# A nanobody against a ubiquitin-like domain from Myrtoideae

The target was a ubiquitin-like domain-containing protein from Myrtoideae, and the binder was a 126-residue nanobody. Every structure and outcome here was computed, and nothing was measured experimentally.

Target sequence: MAAPITSIGTERIDVRVRGQDDRILYFKINRTARLSRLFNIYCERRQLDVQTVQFLYEGNRITGNQTPQALGLEDGAELCAFVHQTGGGRQQHGHPISR

Starting nanobody: QVQLVESGGGLVQAGGSLRLSCAASGRTSGINVMGWFRQAQGKEREFVATIDLDDGKPYYTNSVKGRFTISRDDATNTVYLQMNSLKPEDTAIYYCAAGGDYVYEGDRVDIFTDYWGQGTQVTVSS

Predicted complex (target, then binder):
């Protein structure tokens, strides 16, 4: 069955990822691609360790085994990326450790 | 297996024009974006222009906007780069690239693909 609204690009969607610094990275990816591919690219581009980053969609944690199709993402969907470890870390003195 | 064949490079005077072509052949069913990157001697390869083959949206690096135009021929899996008002700073090897997915931020685009052409030299004399 053809997609009801779109005639082009039904296999691919635009997804944007907003970081804590409000910078946005835009992806054009296949609806069936595993999100781990997007997560790895995002982290490489931002020089982050992918294991330290949570990705959220509408406030809910998403995982790399999921796909845009399985999550029902539509064209233009926005994901948020959060680094678990905050700036100070536990190796510093003089600053509170945050969680 | 995708083969990308570039053509159209050469020597041109500043202010002149060239048109590059890139034809994709082979198993092209997974190719959704094509474009051009360039590498000047002694510099890293940099993004020039891409076009999304599904919706036709082009992207350009800032230094070529208004001078270069990327276009496509849907029937032949060929993309073109019309380069006008060429400057000596445009001198480089121009590589065609193709892939399925891409990422962008501002005027920087990366194609996440394994397919590259052999390159064609563009030399702009002053």
């Amino acid at each position: 069955m053809a997609a009801p609204i779109t005639s082009i690009g039904t296999e691919r969607i635009d997804v944007r990822v907003r970081g804590q610094d409000d910078r946005i990275l835009y992806f054009k990816i296949n609806r069936t691609a595993r999100l781990s591919r997007l997560f790895n690219i995002y982290c490489e581009r931002r020089q982050l360790d992918v294991q330290t980053v949570q990705f959220l969609y509408e406030g809910n944690r998403i995982t790399g085994n999921q796909t845009p199709q399985a999550l029902g993402l539509e064209d233009g969907a926005e994901l948020c990326a959060f680094v678990h470890q905050t700036g100070g870390g536990r190796q510093q003195h003089g600053h509170p450790i945050s969680r | 297996q995708v083969q990308l064949v570039e053509s159209g490079g050469g020597l041109v005077q500043a202010g002149g024009s060239l048109r590059l072509s890139c034809a994709a052949s082979g198993r092209t069913s997974g190719i959704n974006v094509m474009g051009w990157f360039r590498q000047a001697q002694g510099k890293e390869r940099e993004f020039v222009a891409t076009i999304d083959l599904d919706d036709g949206k082009p992207y350009y690096t800032n230094s070529v906007k208004g001078r270069f135009t990327i276009s496509r021929d849907d029937a032949t899996n060929t993309v073109y780069l019309q380069m006008n008002s060429l400057k000596p700073e445009d001198t480089a090897i121009y590589y065609c690239a193709a892939g399925g997915d891409y990422v962008y931020e501002g005027d920087r685009v990366d194609i996440f693909t394994d397919y590259w052409g052999q390159g064609t030299q563009v030399t702009v004399s002053s």

Numbering runs sequentially along each chain, without an antibody scheme. In the starting model, CDR3 lay along a target strand, with binder Y102 and Y104 forming backbone hydrogen bonds to target K28 and Y26. The same loop reached a target helix carrying R37, I41, R45 and R46, while aspartates in CDR2 met target R12 and K28. Each round modified the template, meaning the best design up to that point.

## The strand pairing and the helical arginine

Round 1 swapped Y to N at position 102 and R to D at position 108. Binder Y102 had rested against target K28, and binder R108 against the similarly charged target R45. The variant was far less likely to bind, by the model, and was dropped. It had no reliable pose to inspect. An acid should suit R45, so suspicion fell on the loss of the tyrosine.

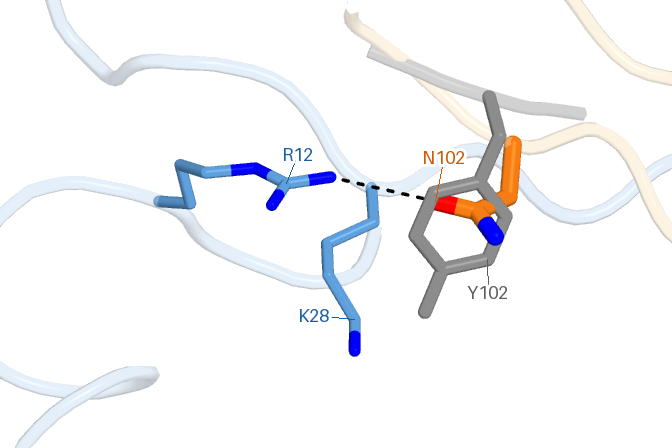
Y to N at position 102 near target R12 and K28, with the old side chain gray, the new one orange and target residues blue. In every panel, a dashed line is a polar contact in that particular model; the text counts only contacts that most of the models share.

Round 2 revisited those neighbors of target K28 and R45, with Y to E at position 102 and R to E at position 108. The pair was predicted to be severely damaging, and the template stood. Again the model could not place the binder with confidence, although both swaps offered a complementary charge.

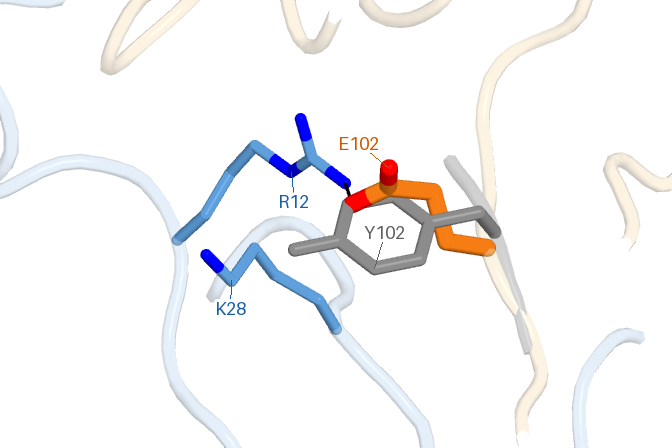
Y to E at position 102, beside target R12 and K28.

In round 3, G to S at position 100 accompanied R to N at position 108. The glycine had only grazed target R12, while the arginine leaned on target R45. The swaps were predicted to be tolerated, without a gain, and were not kept. Binder S100 brushed target R12 and R37, and N108 scarcely reached R45. Removing the like charge brought no evident benefit, but the arginine seemed dispensable.

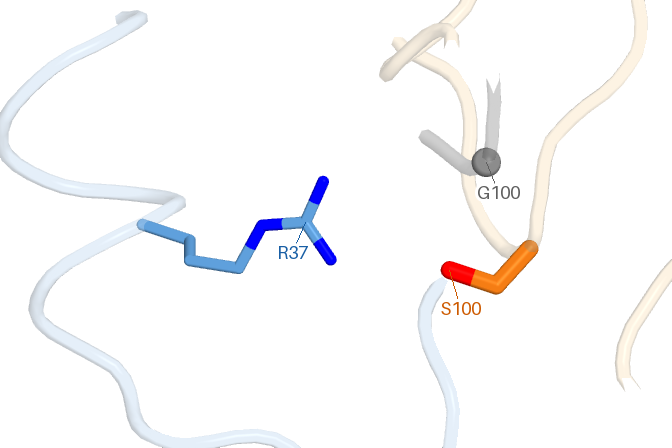
G to S at position 100, with target R37.

Round 4 combined N to S at position 32, in CDR1, with Y to R at position 102. The old residues had packed against target R12 and K28, respectively. A much weaker binder was expected, so neither swap was retained. No dependable pose emerged, though an arginine would plausibly be repelled by these basic neighbors.

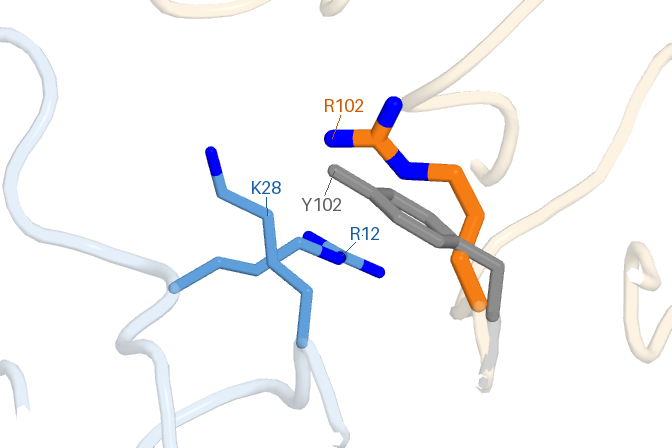
Y to R at position 102, shown with target R12 and K28.

## Between the strands and the helix

Round 5 paired G to S at position 100, which lay just within reach of target R12, with D to E at position 101. The aspartate had touched target I29, hydrogen-bonded to the N30 backbone and formed a salt bridge with R37. This design was far superior by the score and became the template. Binder S100 now hydrogen-bonded to target N30 and, through a backbone contact, to R12. E101 kept the aspartate's interactions and added packing on N30. Since the serine had made no such bonds in round 3, the longer acid may have helped seat the loop, but neither swap was tested alone.

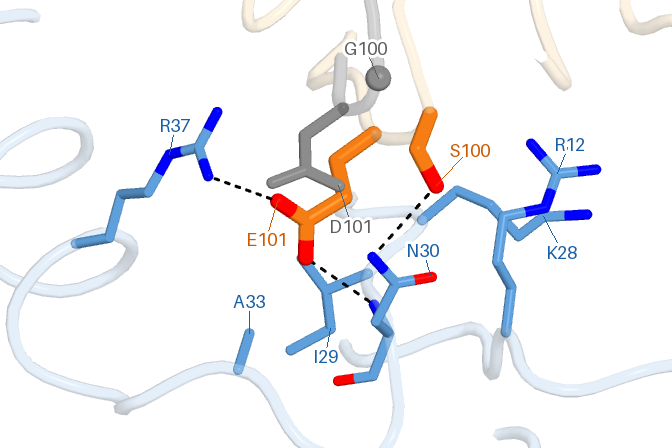
D to E at position 101 and G to S at position 100, among target R12, K28, I29, N30, A33 and R37.

Round 6 changed D to Y at position 52 and D to E at position 110. Binder D52 had formed salt bridges with target R12 and K28, and D110 with target R45. The changes were predicted to destabilize the complex greatly and were discarded. The pose was uncertain, but exchanging a small acid for a bulky neutral ring between basic residues was a plausible cause.

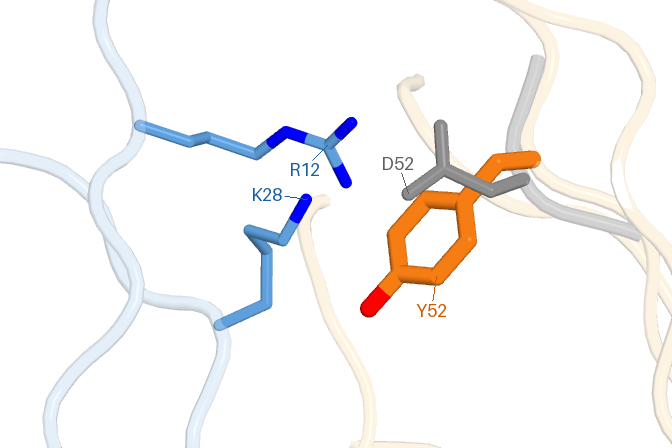
D to Y at position 52 near target R12 and K28, with the variant laid onto the earlier design's pose.

Round 7 made a single swap, F to I at position 112. In the template, this CDR3 phenylalanine lay against target F27, I29, R37 and I41. The isoleucine was predicted to be advantageous and was carried forward. It packed only on target I41, so the contacts did not explain the gain. Perhaps the smaller hydrophobic group fitted beside the helix with less crowding.

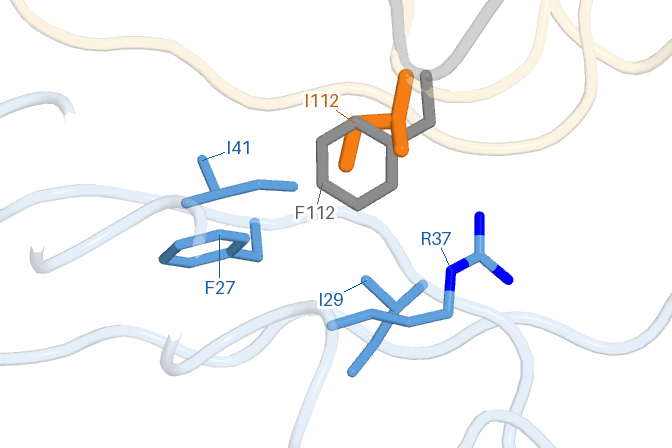
F to I at position 112, facing target F27, I29, R37 and I41.

Round 8 introduced E to Y at position 101 and Y to V at position 104. The glutamate had engaged target I29, N30 and R37, and the tyrosine had paired with and packed on target Y26. By the model, binding became much less likely, and the template was unchanged. No convincing pose remained. The swaps removed an acid from R37 and a long side chain from Y26, and either could have mattered.

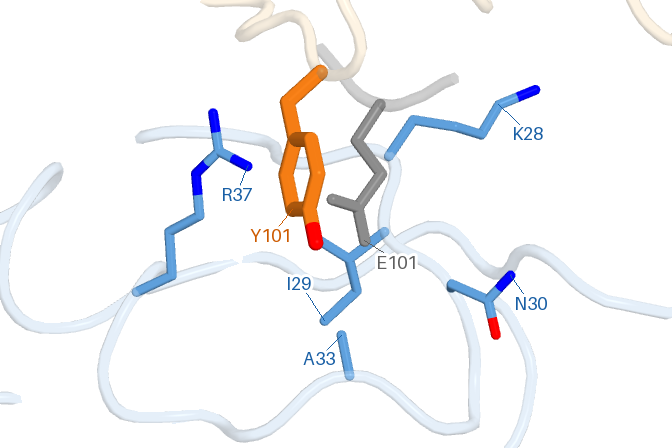
E to Y at position 101, with target K28, I29, N30, A33 and R37.

## The charged flanks

In round 9, G to S at position 30 came with D to P at position 110. That CDR1 glycine had no consistent target contact, whereas the aspartate bridged to target R45. The variant was markedly inferior by the score and was set aside. Its placement was unresolved. Proline cannot form a salt bridge and may have distorted CDR3, although losing the glycine could also have affected CDR1.

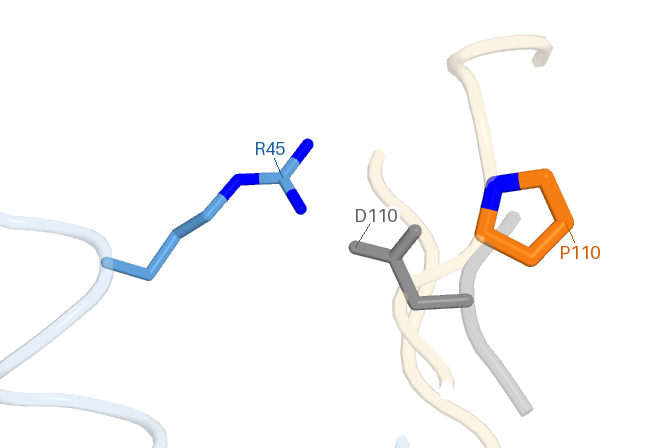
D to P at position 110, next to target R45.

Round 10 swapped Y to K at position 102 and D to E at position 110, the partners of target K28 and R45. The result was expected to be a far weaker binder and was not adopted. Binder K102 retained the backbone bond but lost the packing on K28, while E110 still bridged to R45. Elsewhere, binder D54 gained a salt bridge to K28, but D52 lost target R12, and S100 and E101 lost hydrogen bonds to target N30. The tyrosine may have helped position that whole network.

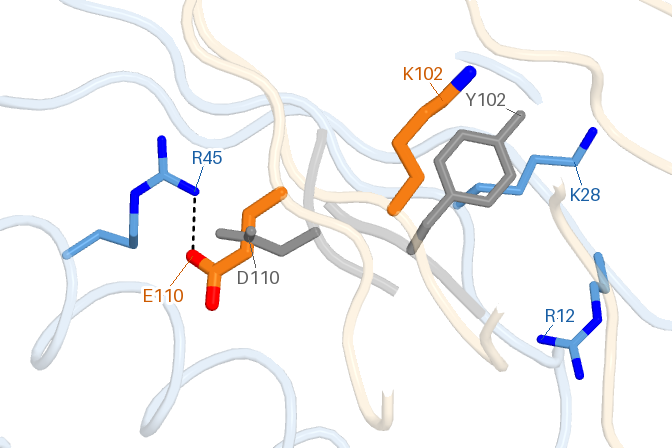
Y to K at position 102 and D to E at position 110, with target R12, K28 and R45.

Round 11 tried D to E at position 52 and Y to S at position 102. Both old residues had contacted target K28, and the aspartate also reached target R12. The model predicted heavy damage, and the template stayed. Binder E52 bridged only to R12, and S102 kept just its backbone bond. S100 lost its hydrogen bonds to R12 and target N30, and E101 its bond to the N30 backbone. Charge and backbone pairing apparently could not make up for side-chain fit around K28.

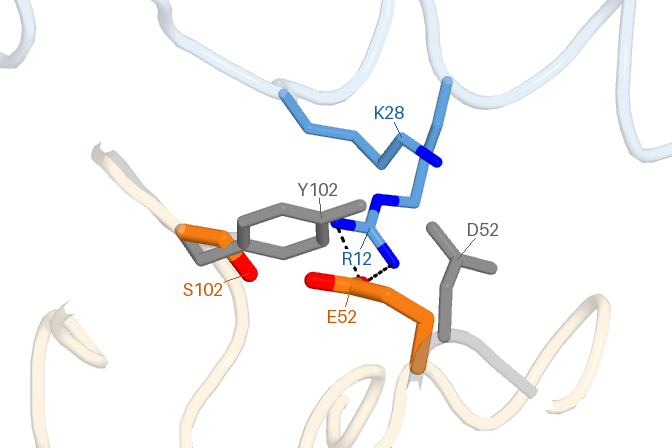
Y to S at position 102 and D to E at position 52, beside target R12 and K28.

Round 12 changed D to E at position 54 and E to Q at position 105. Binder D54 had bridged to target R12, and E105 to target R23 and R46 while resting on L25. A weaker binder was expected, and the swaps were left behind. E54 kept its salt bridge and added packing. Q105 stayed on L25 and hydrogen-bonded to the target I24 backbone, and binder Y104 gained a hydrogen bond to target D14. These additions probably did not repay the salt bridges lost at position 105.

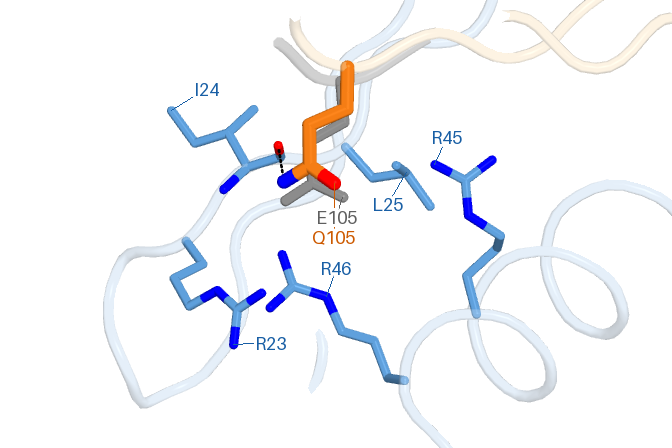
E to Q at position 105, among target R23, I24, L25, R45 and R46.

## Along the strand and its neighboring loops

Round 13 brought S to L at position 100 and Y to M at position 104. The serine had hydrogen-bonded to target R12 and N30, and the tyrosine had lain on target Y26. This combination was far inferior by the score and was rejected. Binder M104 preserved both backbone pairing and packing, but L100 made only glancing contact with R12 and N30. The loss of the small polar residue was therefore the likelier cause.

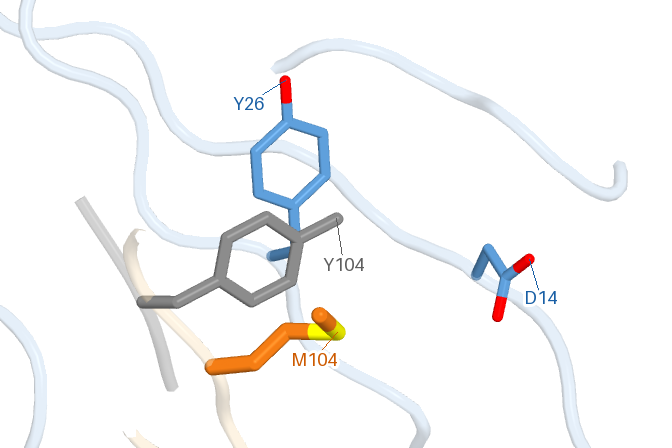
Y to M at position 104, with target D14 and Y26.

Round 14 replaced the same serine, S to Q at position 100, together with V to G at position 103. The valine had packed against target L25, F27 and I41. The pair was predicted to destabilize the complex and was not kept. Binder Q100 merely skimmed target K28 and N30, G103 hardly met Y26 and F27, and the pose moved. Binder D54 and D110 gained packing, but D52 lost its bridge to K28, and E101 lost its packing and backbone bond at N30. Both the vacated hydrophobic patch and the missing serine bonds probably contributed.

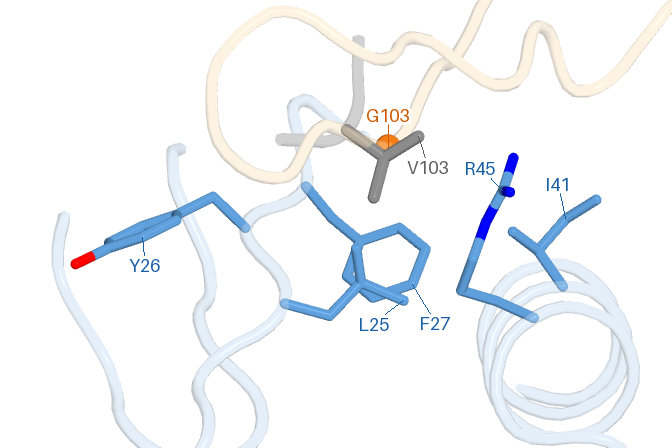
V to G at position 103, near target L25, Y26, F27, I41 and R45.

In round 15, the swaps were D to W at position 52 and E to L at position 101. These acids had paired with target R12 and K28, and with target R37, respectively. The variant was much less likely to bind, by the model, and the template remained. No trustworthy pose was found, consistent with a basic surface poorly matched by hydrophobic replacements.

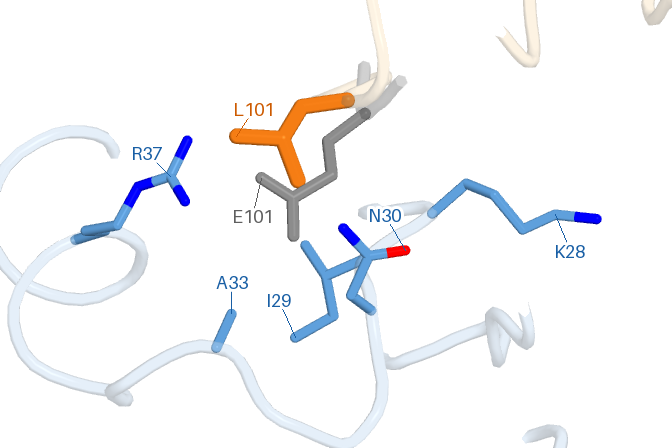
E to L at position 101 near target K28, I29, N30, A33 and R37, with the variant overlaid on the earlier design's pose.

Round 16 combined N to D at position 32 with Y to R at position 104, whose old side chains rested on target R12 and Y26. The design was expected to be a stronger binder and became the template. Both new residues preserved the packing, and R104 kept the backbone pairing. Binder E101 added a hydrogen bond to target N30, while E105 lost its bridge to target R23. Aspartate may complement R12, and arginine can lie over an aromatic ring, but their contributions could not be separated.

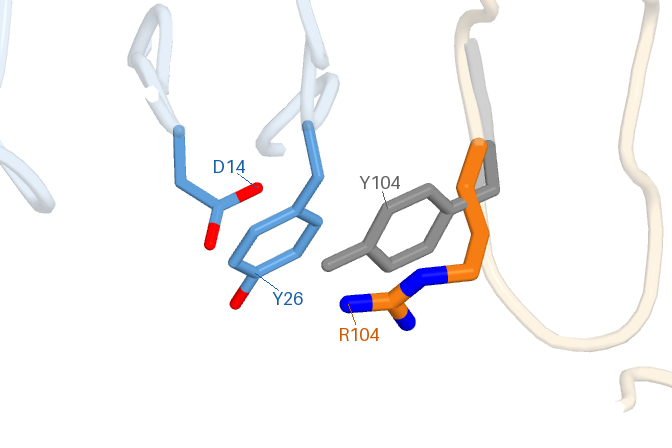
Y to R at position 104, alongside target D14 and Y26.

Round 17 swapped S to D at position 29, which had grazed target S7, and D to G at position 107, which had no regular target partner. The score was essentially unchanged, and the template was retained. Neither new residue held a contact, suggesting that both sites were peripheral. Binder E101 lost its recently added bond to target N30, and binder R108 no longer sat close to target R45.

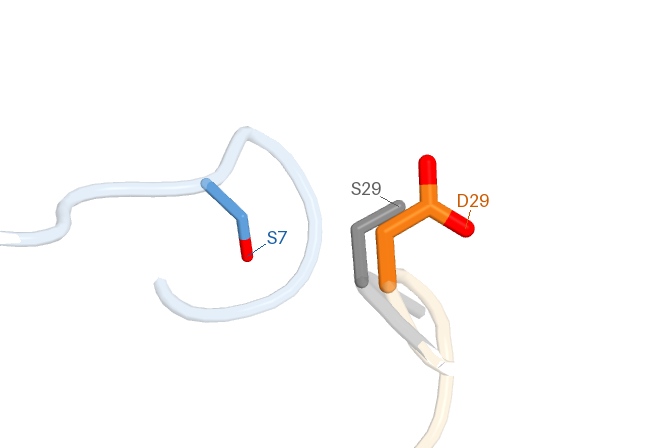
S to D at position 29, with target S7.

Round 18 made the swaps D to Y at position 32 and Y to H at position 102, where the old residues packed on target R12 and K28. They were predicted to be very damaging and were not carried forward. Both new rings kept that packing, H102 kept the backbone bond, and binder E101 lost a hydrogen bond to target N30. So small a change in contacts did not account for the drop, which might reflect the lost charge or a poorer ring fit.

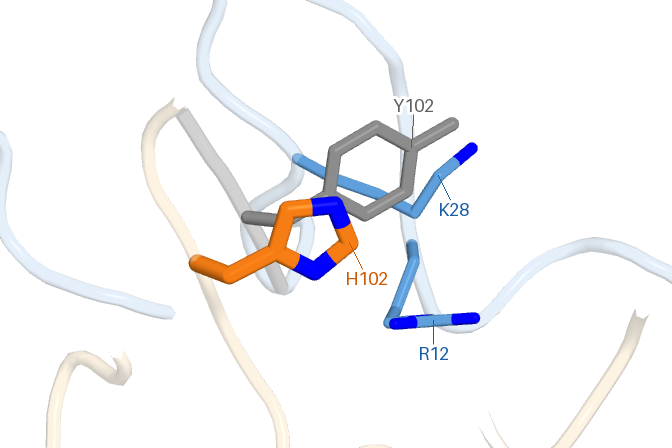
Y to H at position 102, against target R12 and K28.

Round 19 changed S to K at position 100 and E to L at position 101. The old pair had hydrogen-bonded to target N30, with the serine also holding R12 and the glutamate R37. The model predicted strong destabilization, and the template stood. The pose shifted, with binder K100 keeping only the backbone bond to R12 and L101 packing on target I41. New salt bridges from binder D32 to R12 and from E105 to target R23 apparently could not replace the hold on N30 and R37.

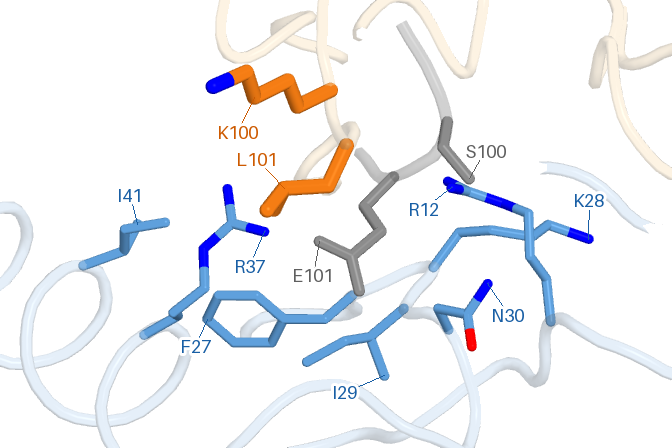
E to L at position 101 and S to K at position 100, among target R12, F27, K28, I29, N30, R37 and I41.

## The whole interface

The best design came from round 16. It carried N to D at position 32, G to S at position 100, D to E at position 101, Y to R at position 104 and F to I at position 112. It was far superior to the start by the score, with a confidently predicted interface.

Final nanobody: QVQLVESGGGLVQAGGSLRLSCAASGRTSGIDVMGWFRQAQGKEREFVATIDLDDGKPYYTNSVKGRFTISRDDATNTVYLQMNSLKPEDTAIYYCAAGSEYVREGDRVDIITDYWGQGTQVTVSS

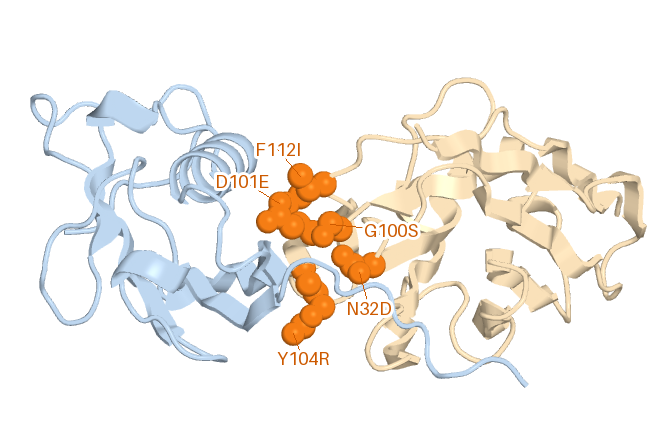
The final complex, with the target pale blue, the binder pale orange and side chains that differ from the start as orange spheres.

The predictions favored a CDR3 that paired backbone to backbone with target Y26 and K28. Along it, they favored a small polar serine at binder position 100 for target R12 and N30, glutamate at 101 for N30 and R37, tyrosine at 102 over K28, and valine at 103 against L25 and F27. Arginine suited position 104 over Y26, and isoleucine was preferred to phenylalanine at 112 beside target I41, the only swap tested alone.

Around this core, the model favored acids facing the target's basic residues: aspartates at binder positions 32, 52 and 54 around R12 and K28, glutamate at 105 for R46, and aspartate at 110 for R45. Positions 29, 107 and 108 appeared more permissive. The changes to avoid, on the evidence of paired swaps, were replacing binder Y102, enlarging S100, stripping the side chain from V103, and trading the interface acids for neutral or bulky residues.